The chemical problem at this site on a bacterial ACT domain-containing protein was to cover a patch of hydrophobic side chains, mostly on helices, while accommodating the charged and polar groups around it. The structures and outcomes given here were computed with a structural model and, though plausible, have not been verified by measurement.

Target sequence: MFKIMKLKQLAFVVPNRVGLLSELTTFLANGKINIEALCAYGRGPEGVFMIVTDNNAKAKKILTQMGAEVKTEEVIAVELPNRPGQLQKVARKVSEADVDIQYVYVSPAKGRMTVVFKTADDKKILRALKK

Starting design, an 84-residue minibinder: MPTLEEAFEALRQGDVEPLKELLRRNPNEILSFIYKDADGNTFRVSAQAKDGKLAAVMILSRENPEEARALYRLVKAYKKELNQ

Predicted complex (target, then binder):
Amino acid sequence: MFKIMKLKQLAFVVPNRVGLLSELTTFLANGKINIEALCAYGRGPEGVFMIVTDNNAKAKKILTQMGAEVKTEEVIAVELPNRPGQLQKVARKVSEADVDIQYVYVSPAKGRMTVVFKTADDKKILRALKK
Amino acid sequence: MPTLEEAFEALRQGDVEPLKELLRRNPNEILSFIYKDADGNTFRVSAQAKDGKLAAVMILSRENPEEARALYRLVKAYKKELNQ
Repeated sequence: MFKIMKLKQLAFVVPNRVGLLSELTTFLANGKINIEALCAYGRGPEGVFMIVTDNNAKAKKILTQMGAEVKTEEVIAVELPNRPGQLQKVARKVSEADVDIQYVYVSPAKGRMTVVFKTADDKKILRALKK
Repeated sequence: MPTLEEAFEALRQGDVEPLKELLRRNPNEILSFIYKDADGNTFRVSAQAKDGKLAAVMILSRENPEEARALYRLVKAYKKELNQ
């Protein structure tokens, strides 16, 4: 069955370059921060990052010292079995509730996966998934 | 004790010793500075020390990312010498 949580993510945008992820993750690793979920992609000259960590306050401090302007944002996380069709069941419920998903990303683990939704209406997605 | 800015300027001249000293004196800290070049481009420079050695460096500029990459490559070129 689904485990549904309100989580906070850190979102930031920095100039893109080779080695960006390597240096960024070293900053966090030496601060003893575990990255629990990450979405990162290039957008022209920019690198866009969303991360969920085990200590967002410390991670935000480190990223700010690194020179990033970091926003803390609320997201909805759902833990699912990591099997075919499991995400489809969640996606169908979200669609039936007419929820506007801004983006979604997935962080797999042993036998399960965490799906992170950024939406415009967290109440709608919470109701849809609790049934 | 040199500032991080002075240490980076020494590094441009091939002198690693000011930065090594800063890392030893701040052995598990993140040090940073901001500067503007002659054209007004802003650069944000951060160096992370771990156990007195250079662990990571981030050099960011929205206005001149090519020069930021050049300084990054310079730091990487000296990293082994810095960490001896």

The binder laid three strands across the target's L20, L24, F27, I62 and M66, while its third helix faced the target's R17 and E23. Each mutant was made from the running best and compared with it, and all substitutions were in the binder.

M58F, in the third strand, was predicted to be harmful. The methionine had lain among the target's L20, E23, L24, F27 and M66, and phenylalanine kept the hydrophobic partners but lost E23. A rigid ring probably fitted this space less well than a flexible chain.

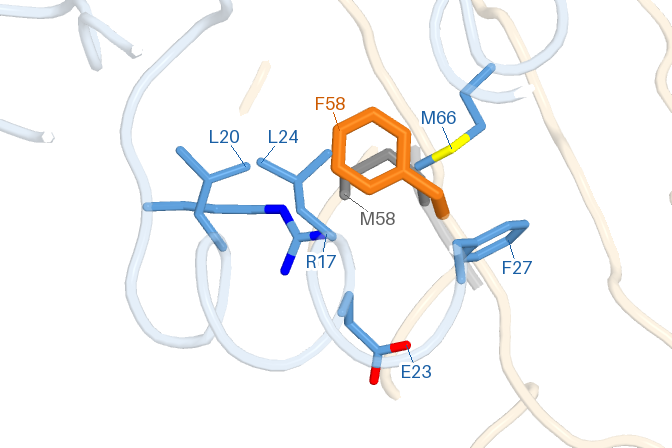
M58F beside the target's L20, E23, L24, F27 and M66, with the old side chain gray, the new one orange and target residues blue. The close-ups each come from a single predicted structure, whose polar contacts are dashed; the discussion ignores those that don't recur across predictions.

M58E was predicted to be strongly deleterious, and the model could not place the binder reliably. In the earlier pose, the carboxylate would have sat among hydrophobic side chains and near the target's acidic E23, a likely double cost.

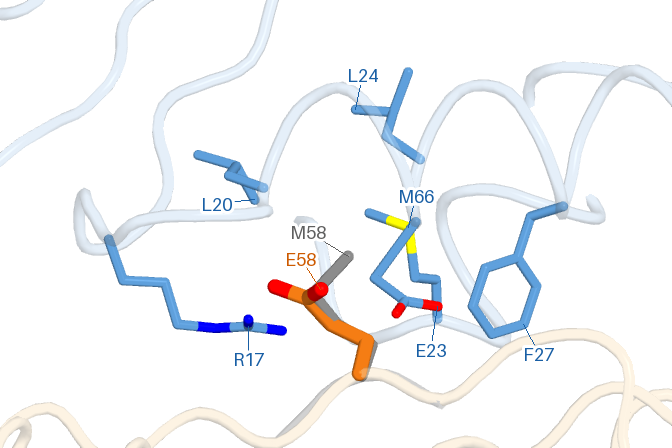
M58E laid onto the earlier design's pose, with the target's L20, E23, L24, F27 and M66.

In the first strand, I30L was predicted to be harmful. Isoleucine had touched the target's F27, I62 and Q65, but leucine missed I62. The binder's R44 and P65 gained contacts, while its Q48 lost hydrogen bonds to the target's F27 backbone and N30, and its S46 lost one to the Q65 backbone. Moving the side chain's branch point may have shifted the sheet.

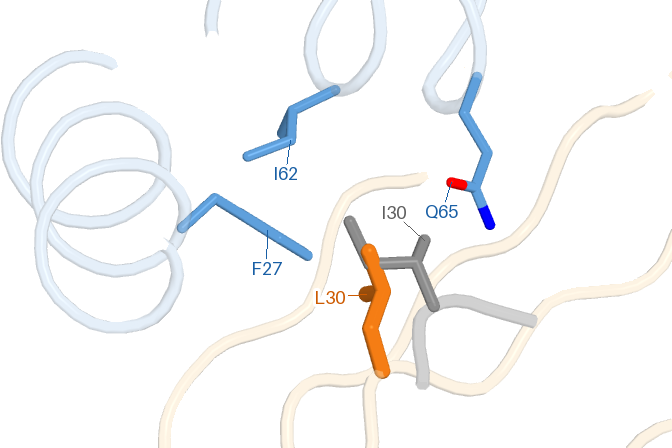
I30L with the target's F27, I62 and Q65.

Together, I30L, K50N and L60I were predicted to be deleterious. L30 touched only the target's F27, I60 lost the target's V14, and the same hydrogen bonds from S46 and Q48 disappeared. New bonds from N50 to the target's N30 and from the binder's S32 to Q65 apparently did not compensate.

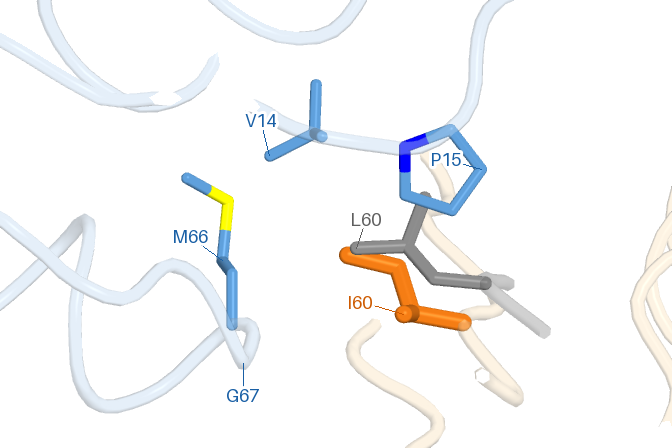
L60I with the target's V14, P15, M66 and G67.

The mutant combining A55L, A56I and Y72H was predicted to be very harmful, leaving the binder's position uncertain. In the third strand, A55 had only grazed the target, whereas A56 had sat against its T26 and F27, perhaps with little room to grow. Histidine might also have been too short to replace Y72's hydrogen bond to the target's E23.

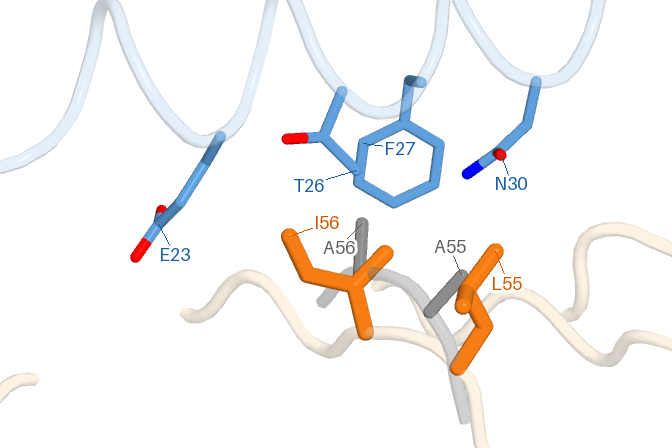
A56I and A55L with the target's E23, T26, F27 and N30.

S61T was predicted to be neutral and was not kept. This loop residue brushed the target's P15, and as threonine it also brushed R17, so the added methyl group probably had little to grip. Elsewhere, the binder's R44 gained a hydrogen bond to the target backbone and its R62 lost one.

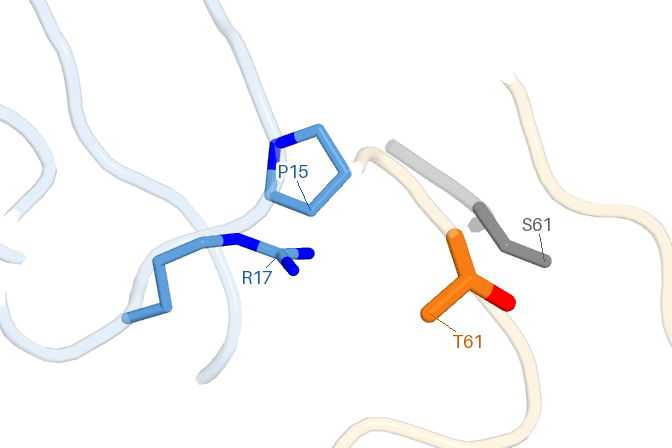
S61T with the target's P15 and R17.

For Q48M, I59L and R69A together, the prediction was strongly deleterious, with no dependable pose. Methionine could not make the hydrogen bonds that Q48, in the second strand, had made to the target's F27 backbone and N30. Alanine also removed the long side chain that had rested on the target's R17, which I59 had only skimmed. Any share of the blame remained unresolved.

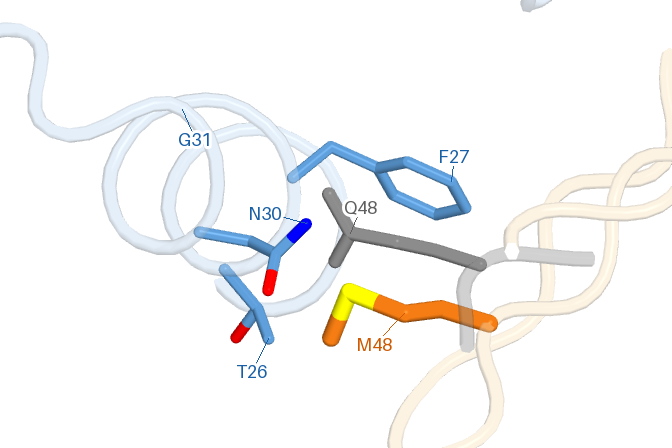
Q48M with the target's T26, F27, N30 and G31.

L60V alone was predicted to be harmful, and its pose was also uncertain. Leucine had reached from the third strand to the target's V14, P15 and G67. As with isoleucine earlier, a side chain that branched close to the backbone may have lacked that reach.

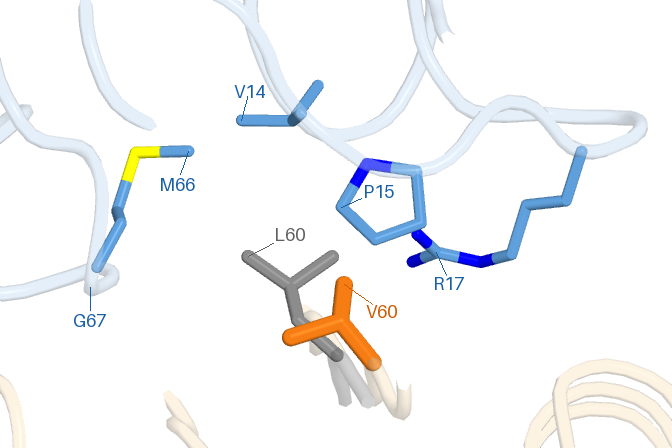
L60V with the target's V14, P15, M66 and G67.

Combining M58I, I59Y and Y72F was predicted to be deleterious. I58 lost the target's L20, while F72 lost R17 and, lacking a hydroxyl, the hydrogen bond to E23. Y59 gained contact and a backbone hydrogen bond with R17, but the binder's V57 lost its backbone bond to E23. The losses seemed to outweigh the gains.

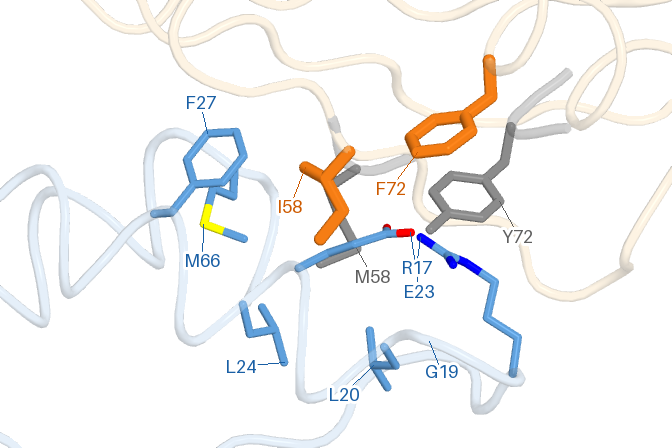
M58I and Y72F with the target's R17, L20, E23, L24, F27 and M66.

S46A, in the second strand, was predicted to be highly beneficial and became the running best. Serine had touched the target's F27 and M66 and hydrogen-bonded to the backbone of Q65 and M66. Alanine kept the packing without those bonds. Burying a hydroxyl against this hydrophobic surface had probably cost more than its bonds repaid.

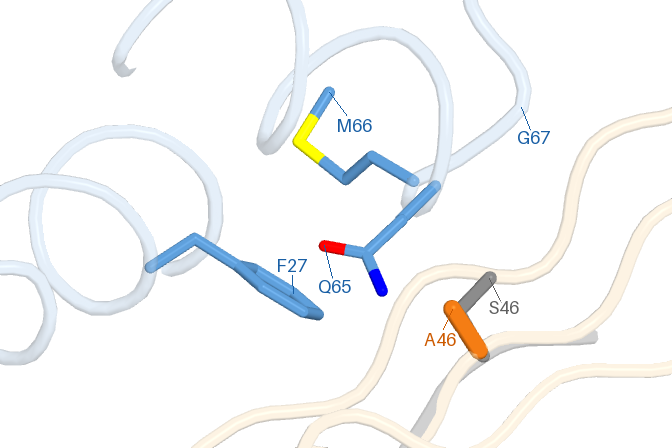
S46A with the target's F27, Q65 and M66.

At the same position, A46P was predicted to be very harmful, and no reliable complex emerged. Although nonpolar, proline lacks a backbone NH and restricts the chain, so it probably distorted the strand that had held alanine against the target's F27 and M66.

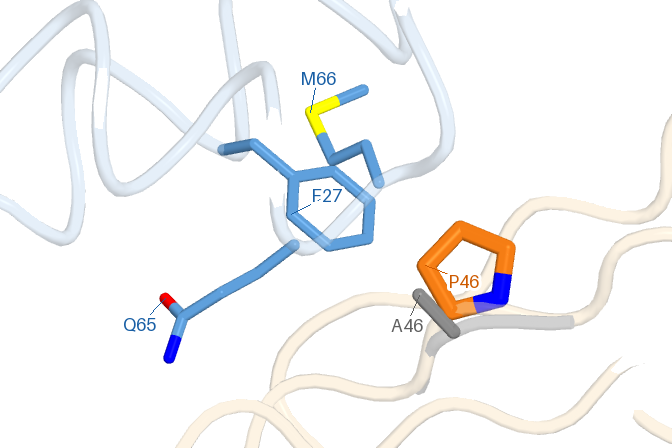
A46P with the target's F27, Q65 and M66.

R44Y, Q48V and Y72W were jointly predicted to be strongly deleterious. Y44 still touched the target's G67, and W72 kept R17 and a hydrogen bond to E23, though it no longer lay against that glutamate. V48 still met F27 and N30 but could not hydrogen-bond to them. That loss was a plausible cause, though untested alone, and new contacts from the binder's S32 and R62 did not rescue the mutant.

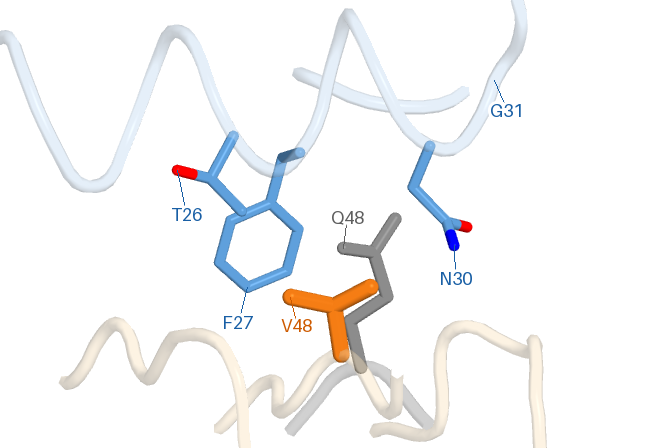
Q48V with the target's T26, F27, N30 and G31.

The set of K20R, N41R and R69E was predicted to be helpful, and all three were carried into the running best. Positions 20 and 41 had no lasting target contact before or after. In the third helix, E69 gave up arginine's hydrogen bond to the target's N16 backbone but stayed against R17, and the binder's I59 gained a backbone bond to R17. Relief of charge repulsion with R17 was a reasonable explanation, but no mutant isolated it.

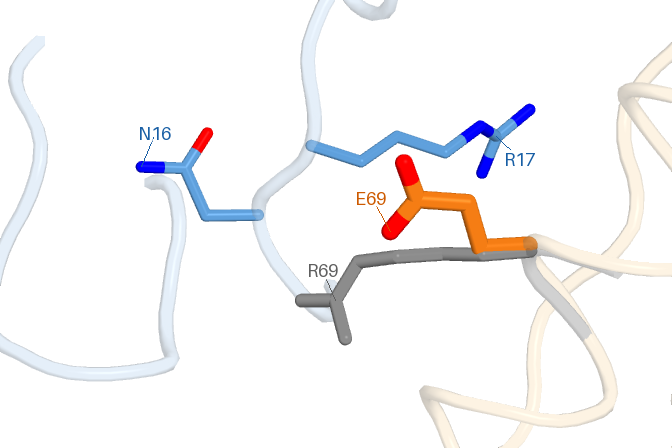
R69E with the target's N16 and R17.

M58S was predicted to be harmless but was not adopted. Serine lost the target's L20, E23 and L24, kept F27 and M66, and added a hydrogen bond to the M66 backbone, while the binder's A46 lost contact with M66. The new bond may have offset the lost packing. At least in this later background, a small uncharged residue was tolerated.

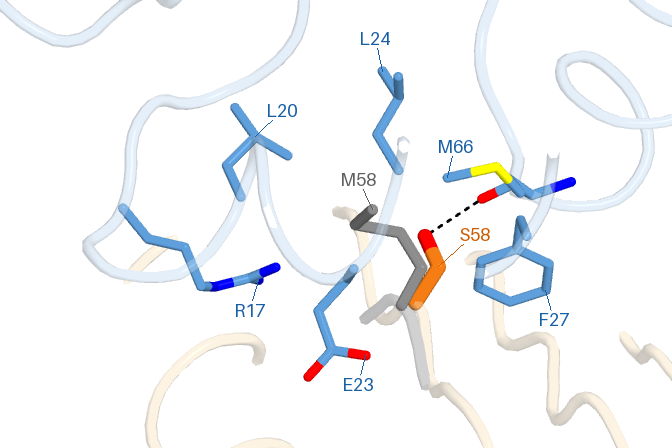
M58S with the target's L20, E23, L24, F27 and M66.

A70R was predicted to be neutral and was left out. Neither side chain at this third-helix position made a persistent contact with the target, so the added charge presumably had little to act on.

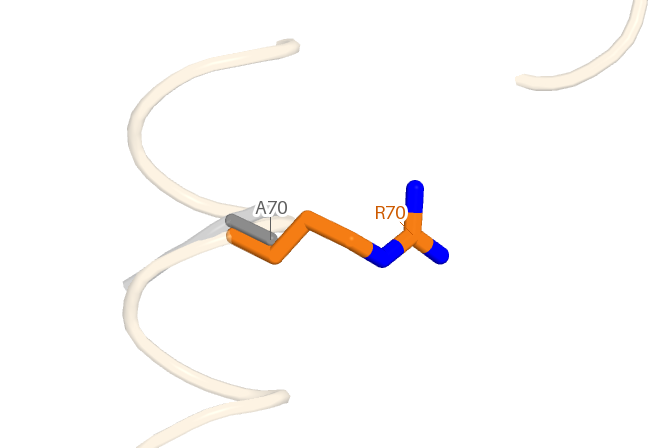
A70R, with no target residue close enough to be drawn.

Taken together, I59V, L60M and Y78K were predicted to be neutral, and the running best stood. V59 kept the backbone bond to the target's R17, M60 kept leucine's partners and added M66, and position 78 stayed clear of the target. The binder's E69 gained a salt bridge with R17 while its M58 lost E23 and L24, changes that may have cancelled out.

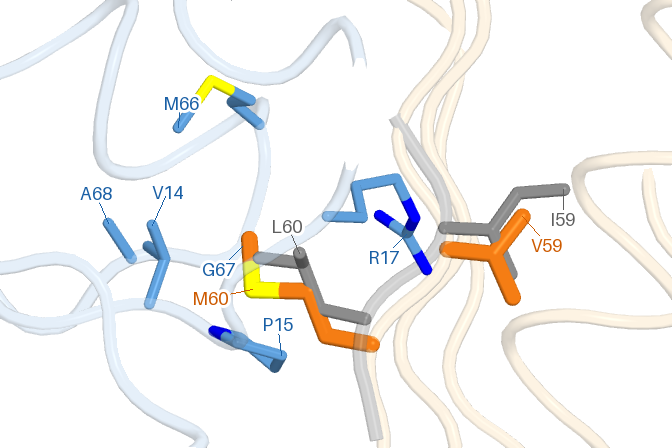
L60M and I59V with the target's V14, P15, R17, M66 and G67.

The best design overall carried S46A, K20R, N41R and R69E. It was predicted to be far better than the start, with a confidently modelled interface.

Final design: MPTLEEAFEALRQGDVEPLRELLRRNPNEILSFIYKDADGRTFRVAAQAKDGKLAAVMILSRENPEEAEALYRLVKAYKKELNQ

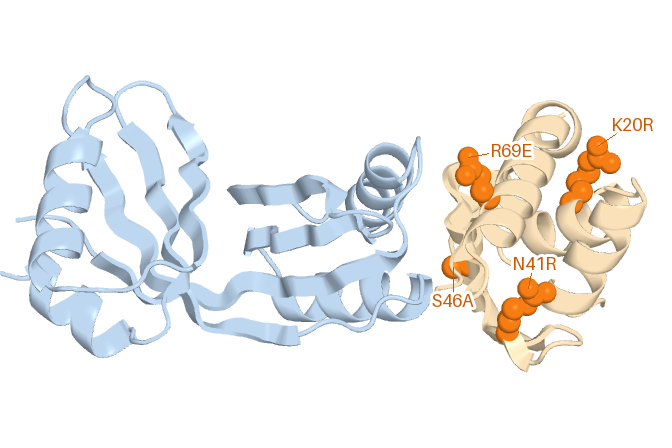
The final complex, with the target pale blue, the binder pale orange and side chains that differ from the start as orange spheres.

The predictions favored a nonpolar strand face over the target's F27 and M66, with alanine at binder position 46 as the clearest gain. They preferred isoleucine at 30 to reach the target's I62, and leucine, or possibly methionine, at 60 to reach V14 and P15. Position 58 accepted methionine or serine. Around the rim, on the evidence of combined substitutions only, they favored a small residue at 56, glutamine at 48 bonding to the target's F27 backbone and N30, tyrosine at 72 bonding to E23, and glutamate at 69 beside R17. The backbones of binder residues 57 and 59 added bonds to E23 and R17. The substitutions to avoid were proline at 46, glutamate or phenylalanine at 58, leucine at 30 and valine at 60.